# A nanobody against the helical face of a YdhG-like protein

The site on this YdhG-like domain-containing protein from Alteromonadales posed a problem of mixed chemistry. Its largely helical surface set alanines and leucines among aspartates, lysines and glutamines, so a binder had to cover nonpolar patches without leaving polar groups cut off from water and unpaired. All structures and binding changes described here were computed by a model that assessed predicted interfaces, and none was measured.

Target sequence: MDNLTRFINAIEHKVKQSDSQALVKLLTQASGYKPYLDGSIIGFGRYHYQYASGRSGQASVIAFSPRKQNIAIYIMPGFSQYQSQLSRLGKYKLGKSCLYINKLADVDLAVLADIAALSVKEMQNKYRCSAS

Starting nanobody: EVQLLESGGGEVQPGGSLRLSCAASGFTVEDWIMSWYRQAPGKQREWVSTIIEGGFTVYAESVKGRFTISRDNAKNTLYLQMSSLRAEDTAVYYCAAYIINLPLLTSRTYWGQGTLVTVKP

A model of the two together, with the target as the first chain:
Amino acid sequence: MDNLTRFINAIEHKVKQSDSQALVKLLTQASGYKPYLDGSIIGFGRYHYQYASGRSGQASVIAFSPRKQNIAIYIMPGFSQYQSQLSRLGKYKLGKSCLYINKLADVDLAVLADIAALSVKEMQNKYRCSAS
Amino acid sequence: EVQLLESGGGEVQPGGSLRLSCAASGFTVEDWIMSWYRQAPGKQREWVSTIIEGGFTVYAESVKGRFTISRDNAKNTLYLQMSSLRAEDTAVYYCAAYIINLPLLTSRTYWGQGTLVTVKP
């Protein structure tokens, strides 16, 4: 049993556990990357960036984290290009690059998948990206 | 070449049941995000239910406990079993498929023609 499966199975809230399993499948399909676990964040793909100082780094192309009070979905480009989709998504809250939902039943999953796929395409256009 | 063909609509009394079917061609229903939507006269189209790869299902609160989305992979067909129907369920019901071309990361929603469900007052 791999670390990701063990992490999801340890989620004691049954709805959040089931939602996390479904979201792994949904984001695998929308991104084309296999999931990986990094702490409490389930990531998909990696993008590579470099600061003006010459220092470089990498992070997930798209990711999510099941939290006690919600599920955080990391949409790295932010949401300026996805306002039409957000208007059809359902019940959510936004941060700068985070989409917060209480449960998957609060949202139209086809719209969520569309936001995810578009954000992945935007990241691949802007950065060098690779699988895990 | 993707096509979605709804059937099974009709008139029903309050409390009655109907099963809607959506026959799909040009893709495999099991592999993609399949949804039902509905549009009542004079209202915006609203989401009803979705089933994704692996069989995970979600429902709008207004239909939860009364409607069941399912699929028959051998027949490549999506279903919506509706029970305990109410006057507010009167609408044209649409089948939809959200399909992603993973090599190109392009995507499209395909729609059926709709099937009318009328719940008599």

Residues were numbered sequentially along each chain, without an antibody scheme. Initially, CDR2 covered the target's A22, L26, L104 and L109, framework residues Y37 and W47 met the target's D108, and CDR1 and CDR3 lay around the target's Q29 and A110. Each candidate was made from, and compared with, the best design so far, called the parent.

## CDR2 and the CDR3 contacts around target D114

The first candidate combined E to D at position 53 with V to I at position 58 and was predicted to bind much more weakly. In the parent's CDR2, E53 had only grazed the target, while V58 sat against the target's L104, A105 and L109. The candidate had no reliable pose. The larger isoleucine may have crowded that patch, but the two mutations were not separated.

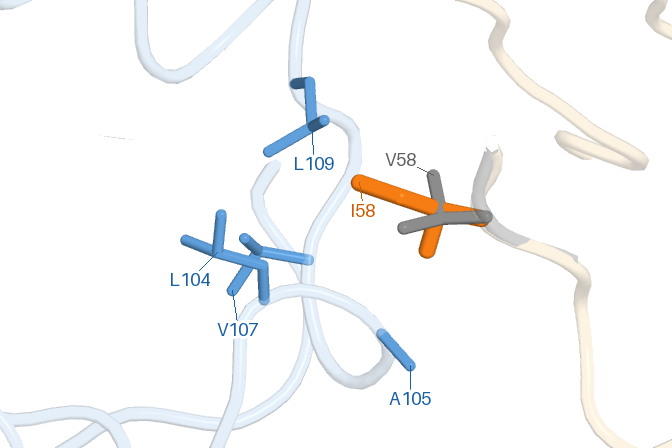
V to I at position 58, laid onto the parent's pose near target L104, A105, V107 and L109, with the old side chain gray, the new one orange and target residues blue. Each close-up shows one of several predicted models, with close polar atoms joined by dashes; the text follows the consensus of the predictions, so the two can differ.

With T to K at position 28 and S to T at position 107, the nanobody was predicted to bind more tightly, and this candidate became the parent. Position 28 in CDR1 made no consistent contact before or after. In CDR3, S107 had brushed the target's D114, and threonine also lightly reached its A117 and L118, while binder I100 lost its packing against target Q29. The added methyl may have helped, though such faint contacts explained little.

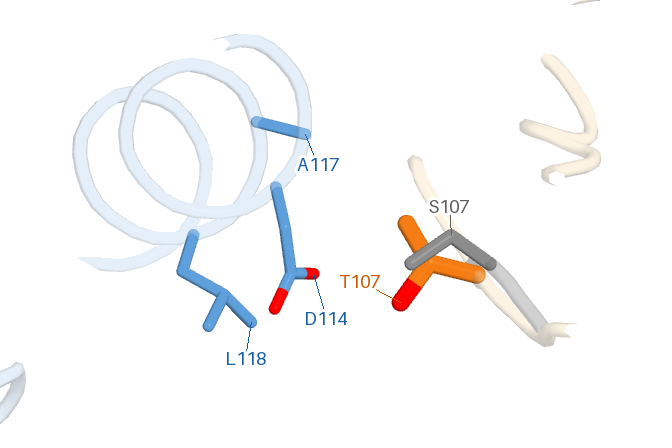
S to T at position 107, beside target D114, A117 and L118.

Mutating Y to L at position 98 and L to E at position 105 gave much weaker predicted binding. Binder L98 still lay against the target's A113 and D114 but could not form tyrosine's hydrogen bond to D114. Binder L105 had rested on the target's S31, V120 and K121, whereas glutamate found no lasting partner, and binder L102 came away from target G32. Either mutation could have loosened CDR3.

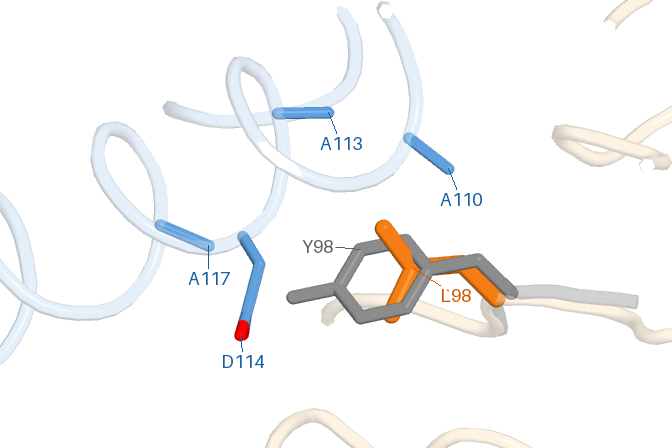
Y to L at position 98, with target A110, A113, D114 and A117.

A candidate carrying I to V at position 100 and T to S at position 107 was predicted to bind more weakly. The shorter valine gave up isoleucine's packing against target A30 and only skimmed target Q29, and binder I52 lost contact with target L109. Serine gained a hydrogen bond to target D114, which apparently did not compensate.

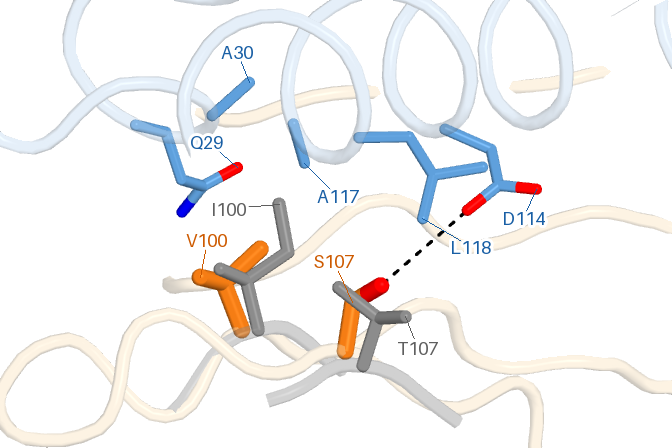
I to V at position 100 and T to S at position 107, near target Q29, A30 and D114.

Predicted binding was far weaker after I to M at position 52 and Y to I at position 98. In the parent, I52 had nestled among the target's A22, L26 and L109, and Y98 had lain on its A113 and D114. No dependable pose emerged, so the cost of a more flexible methionine could not be distinguished from that of losing the aromatic ring.

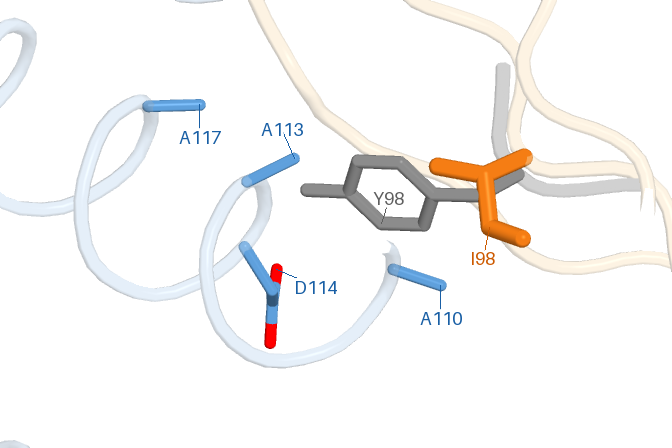
Y to I at position 98, laid onto the parent's pose beside target A110, A113, D114 and A117.

Pairing I to V at position 100 with T to R at position 107 left predicted binding about the same. Valine again made only glancing contact, and binder I52 and L105 lost their respective contacts with target L109 and V120. Arginine, however, formed a salt bridge with target D114 and leaned on target L118. It did better than serine had alongside the same valine, plausibly because these contacts offset the lost packing.

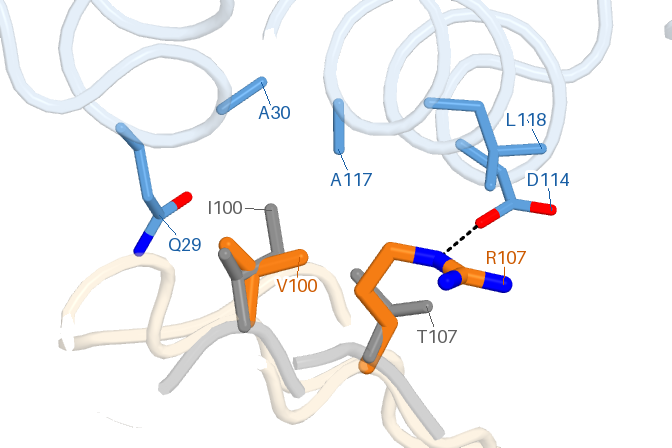
T to R at position 107 and I to V at position 100, near target Q29, A30, D114 and L118.

The candidate with I to T at position 99 and T to S at position 107 was predicted to bind more weakly. Neither residue at 99 held a contact with the target. Serine again hydrogen-bonded to target D114, and binder Y98 and I100 gained packing against target A110 and A117, respectively, so the contacts did not account for the decline.

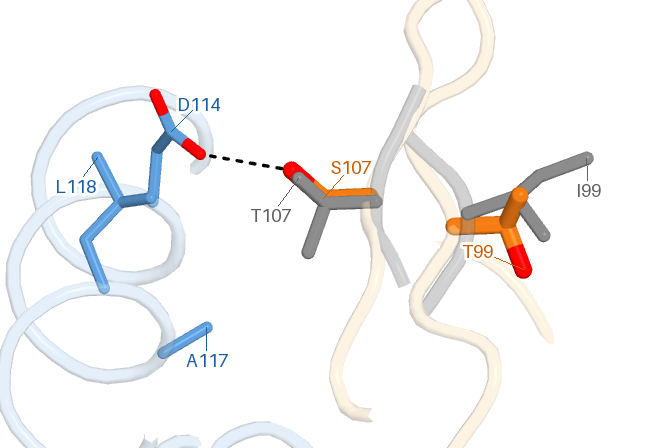
T to S at position 107 and I to T at position 99, with target D114, A117 and L118.

## The leucine-rich patch and the rim at target K121

F to Q at position 56, together with T to M at position 107, weakened predicted binding greatly. The binder's F56 had covered the target's A22, L104 and L109, while T107 had made only marginal contacts. The candidate could not be placed with confidence. Putting a polar amide where a ring had covered leucines was a likely cause, although methionine may have contributed.

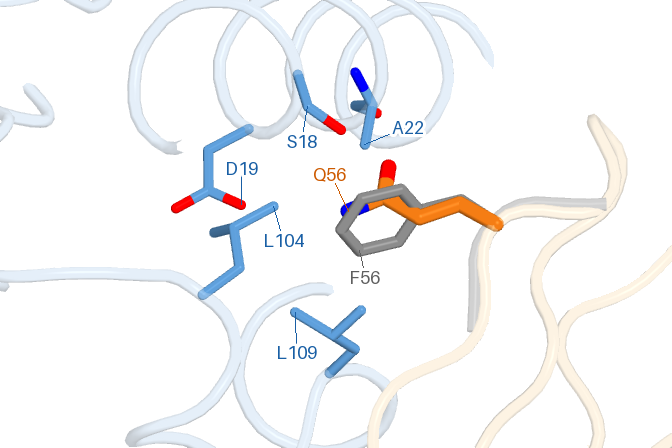
F to Q at position 56, laid onto the parent's pose near target S18, D19, A22, L104 and L109.

With I to V at position 33 and L to Q at position 105, the nanobody was predicted to bind about as tightly as the parent. In CDR1, valine kept isoleucine's contact with target A110 but lost target L26. Glutamine gave up leucine's packing against target S31 and V120, stayed against K121, and added a backbone hydrogen bond with that lysine and a hydrogen bond to target Q124. Polar gains may have balanced nonpolar losses.

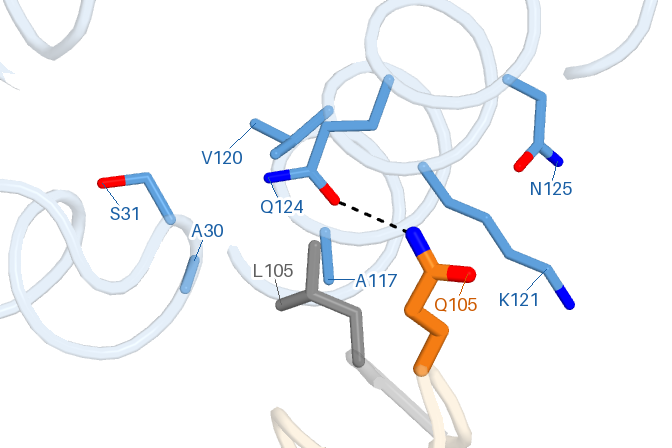
L to Q at position 105, among target S31, V120, K121 and Q124.

Predicted binding was also essentially unchanged by I to D at position 33 and Y to M at position 59. The nanobody, however, adopted a different pose. Where isoleucine had touched the target's L26 and A110, aspartate hydrogen-bonded to its S40 and formed a salt bridge with its R67. Binder position 59 remained peripheral. This gave no evidence that the original patch accepted a charge, and the parent was kept.

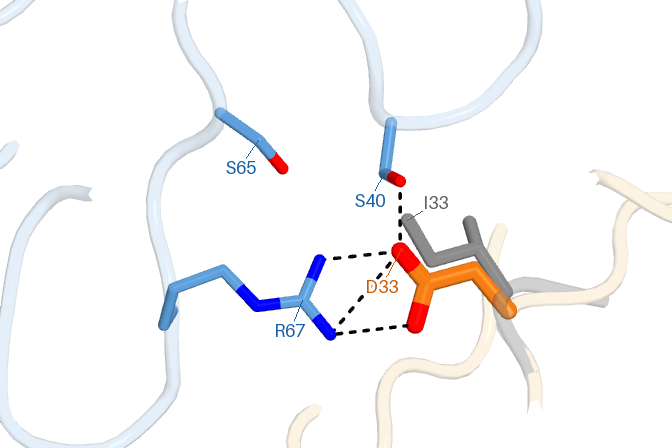
I to D at position 33, with the parent laid onto the new pose near target S40, S65 and R67.

On its own, F to M at position 56 was predicted to make the nanobody bind much more weakly. No trustworthy pose remained. Methionine retained nonpolar character, which suggested that the target's A22, L104 and L109 needed the broad, rigid face of a ring as well as hydrophobicity.

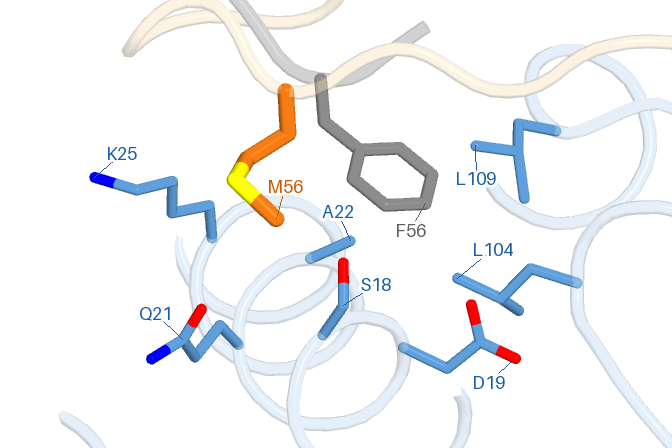
F to M at position 56, beside target D19, A22, L104 and L109.

The single mutation L to R at position 105 gave tighter predicted binding and was carried forward. Leucine had offered only packing against target S31, V120 and K121. Arginine lay along the target's K121 and Q124, hydrogen-bonded to Q124 and to the backbone of S31, and made a backbone hydrogen bond with K121. Its long stem and hydrogen-donating tip seemed to suit this partly polar rim. Elsewhere, binder Y98 gained contact with target A110, and binder T107 a hydrogen bond to target D114.

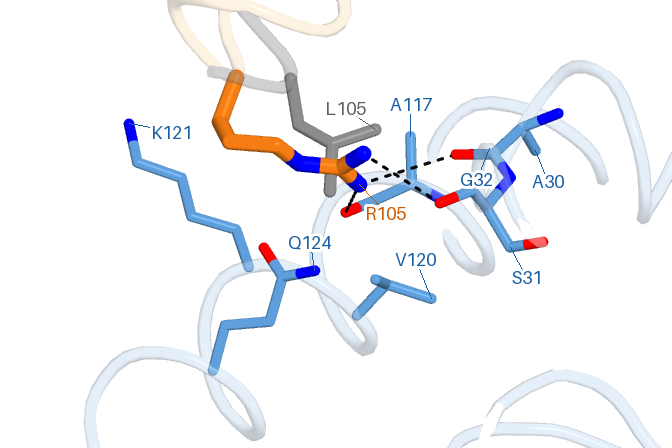
L to R at position 105, among target S31, V120, K121 and Q124.

A candidate with R to E at position 105 and T to K at position 107 was predicted to bind far more weakly. Neither new side chain engaged the target, so arginine's network and threonine's hydrogen bond both disappeared. Binder L102 also left target G32, and a new salt bridge from binder R108 to target D114 did not make up the difference. Glutamate at 105 had now disengaged twice despite the target's nearby K121, though each time alongside another mutation.

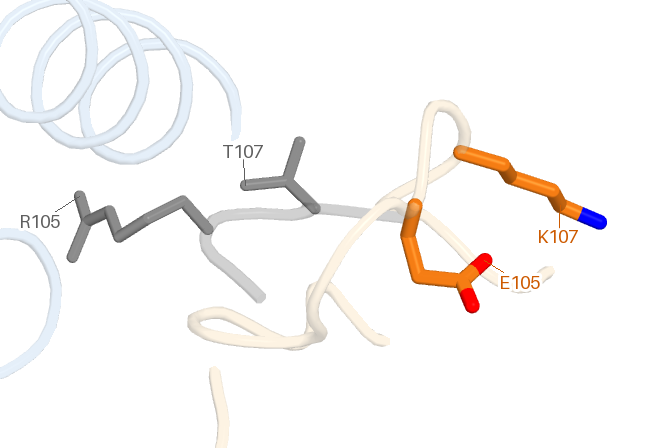
R to E at position 105 and T to K at position 107, with the parent laid onto the new pose.

## The surface around target A110 and its flanks

S to K at position 35 produced much weaker predicted binding. The binder's small serine had just touched target A110, and with lysine there was no convincing pose. Although the target's acidic D108 lay nearby, there was probably too little room for a long, charged side chain.

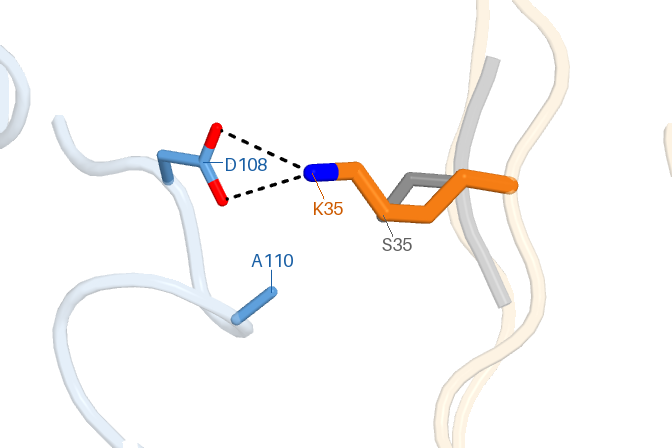
S to K at position 35, near target D108 and A110.

Combining F to Y at position 56 with L to H at position 102 made little difference to predicted binding, and neither mutation was kept. Tyrosine preserved the ring's contacts with target A22, L104 and L109 and hydrogen-bonded to target D19. Leucine had rested only on target G32, whereas histidine also reached the target's A30 and S31 and bonded to the backbone of its Q29. Binder Y98 lost target A110. The new hydrogen bonds may only have repaid the cost of removing water from polar groups.

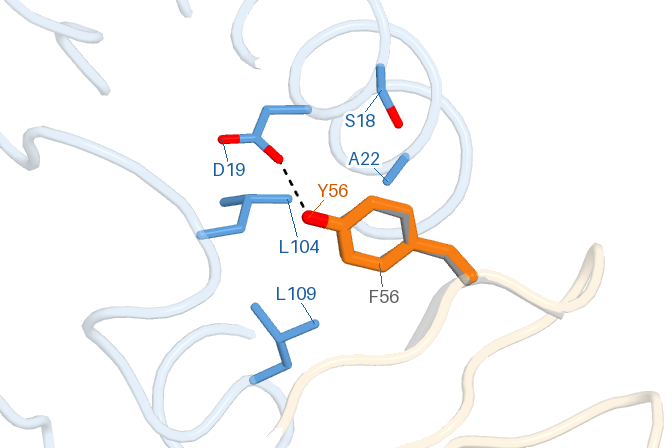
F to Y at position 56, with target S18, D19, A22, L104 and L109.

With E to L at position 53 and Y to F at position 98, the nanobody was predicted to bind more tightly, and both mutations were kept. Leucine, like glutamate before it, only brushed the target's K25 and Q29. Phenylalanine stayed against target A110, A113 and D114 without the hydrogen bond to D114, so the hydroxyl appeared dispensable. The contacts did not reveal which mutation brought the gain.

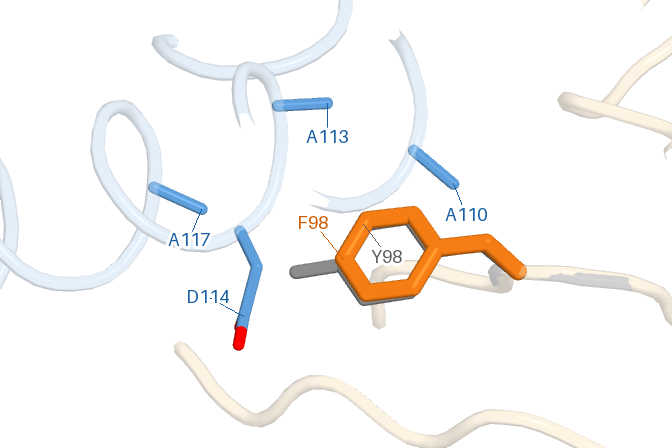
Y to F at position 98, against target A110, A113, D114 and A117.

## The whole interface

That candidate was the best overall and was predicted to bind much more tightly than the starting nanobody, with a confidently modelled interface. It carried T to K at position 28, E to L at 53, Y to F at 98, L to R at 105 and S to T at 107.

Final nanobody: EVQLLESGGGEVQPGGSLRLSCAASGFKVEDWIMSWYRQAPGKQREWVSTIILGGFTVYAESVKGRFTISRDNAKNTLYLQMSSLRAEDTAVYYCAAFIINLPLRTTRTYWGQGTLVTVKP

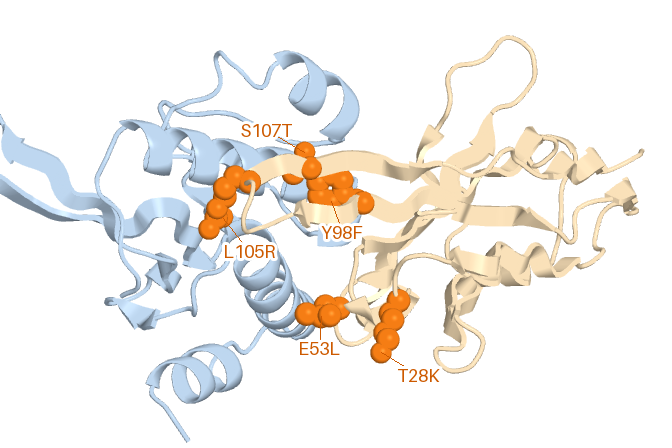
The final complex, with the target pale blue, the binder pale orange and side chains that differ from the start as orange spheres.

The predictions favored a nonpolar core, with binder I33, I52, F56, V58, F98 and I100 covering the target's alanines and leucines, beside a hydrogen bond from binder Y37 to target D108. Binder position 56 called for an aromatic ring, and 98 probably did too, although it was never mutated alone. At the rim, the clearest preference was for arginine at binder position 105, which both packed and donated hydrogen bonds. Threonine appeared preferable to serine at 107, and arginine was tolerated there.

The predictions argued against methionine at binder position 56 and lysine at 35. Less directly, through paired mutations, they disfavored glutamine at 56, aliphatic residues at 98 and glutamate at 105. Extra hydrogen bonds did not reliably tighten predicted binding, and the favored designs kept both aromatic rings in place while adding polar contacts at the edge.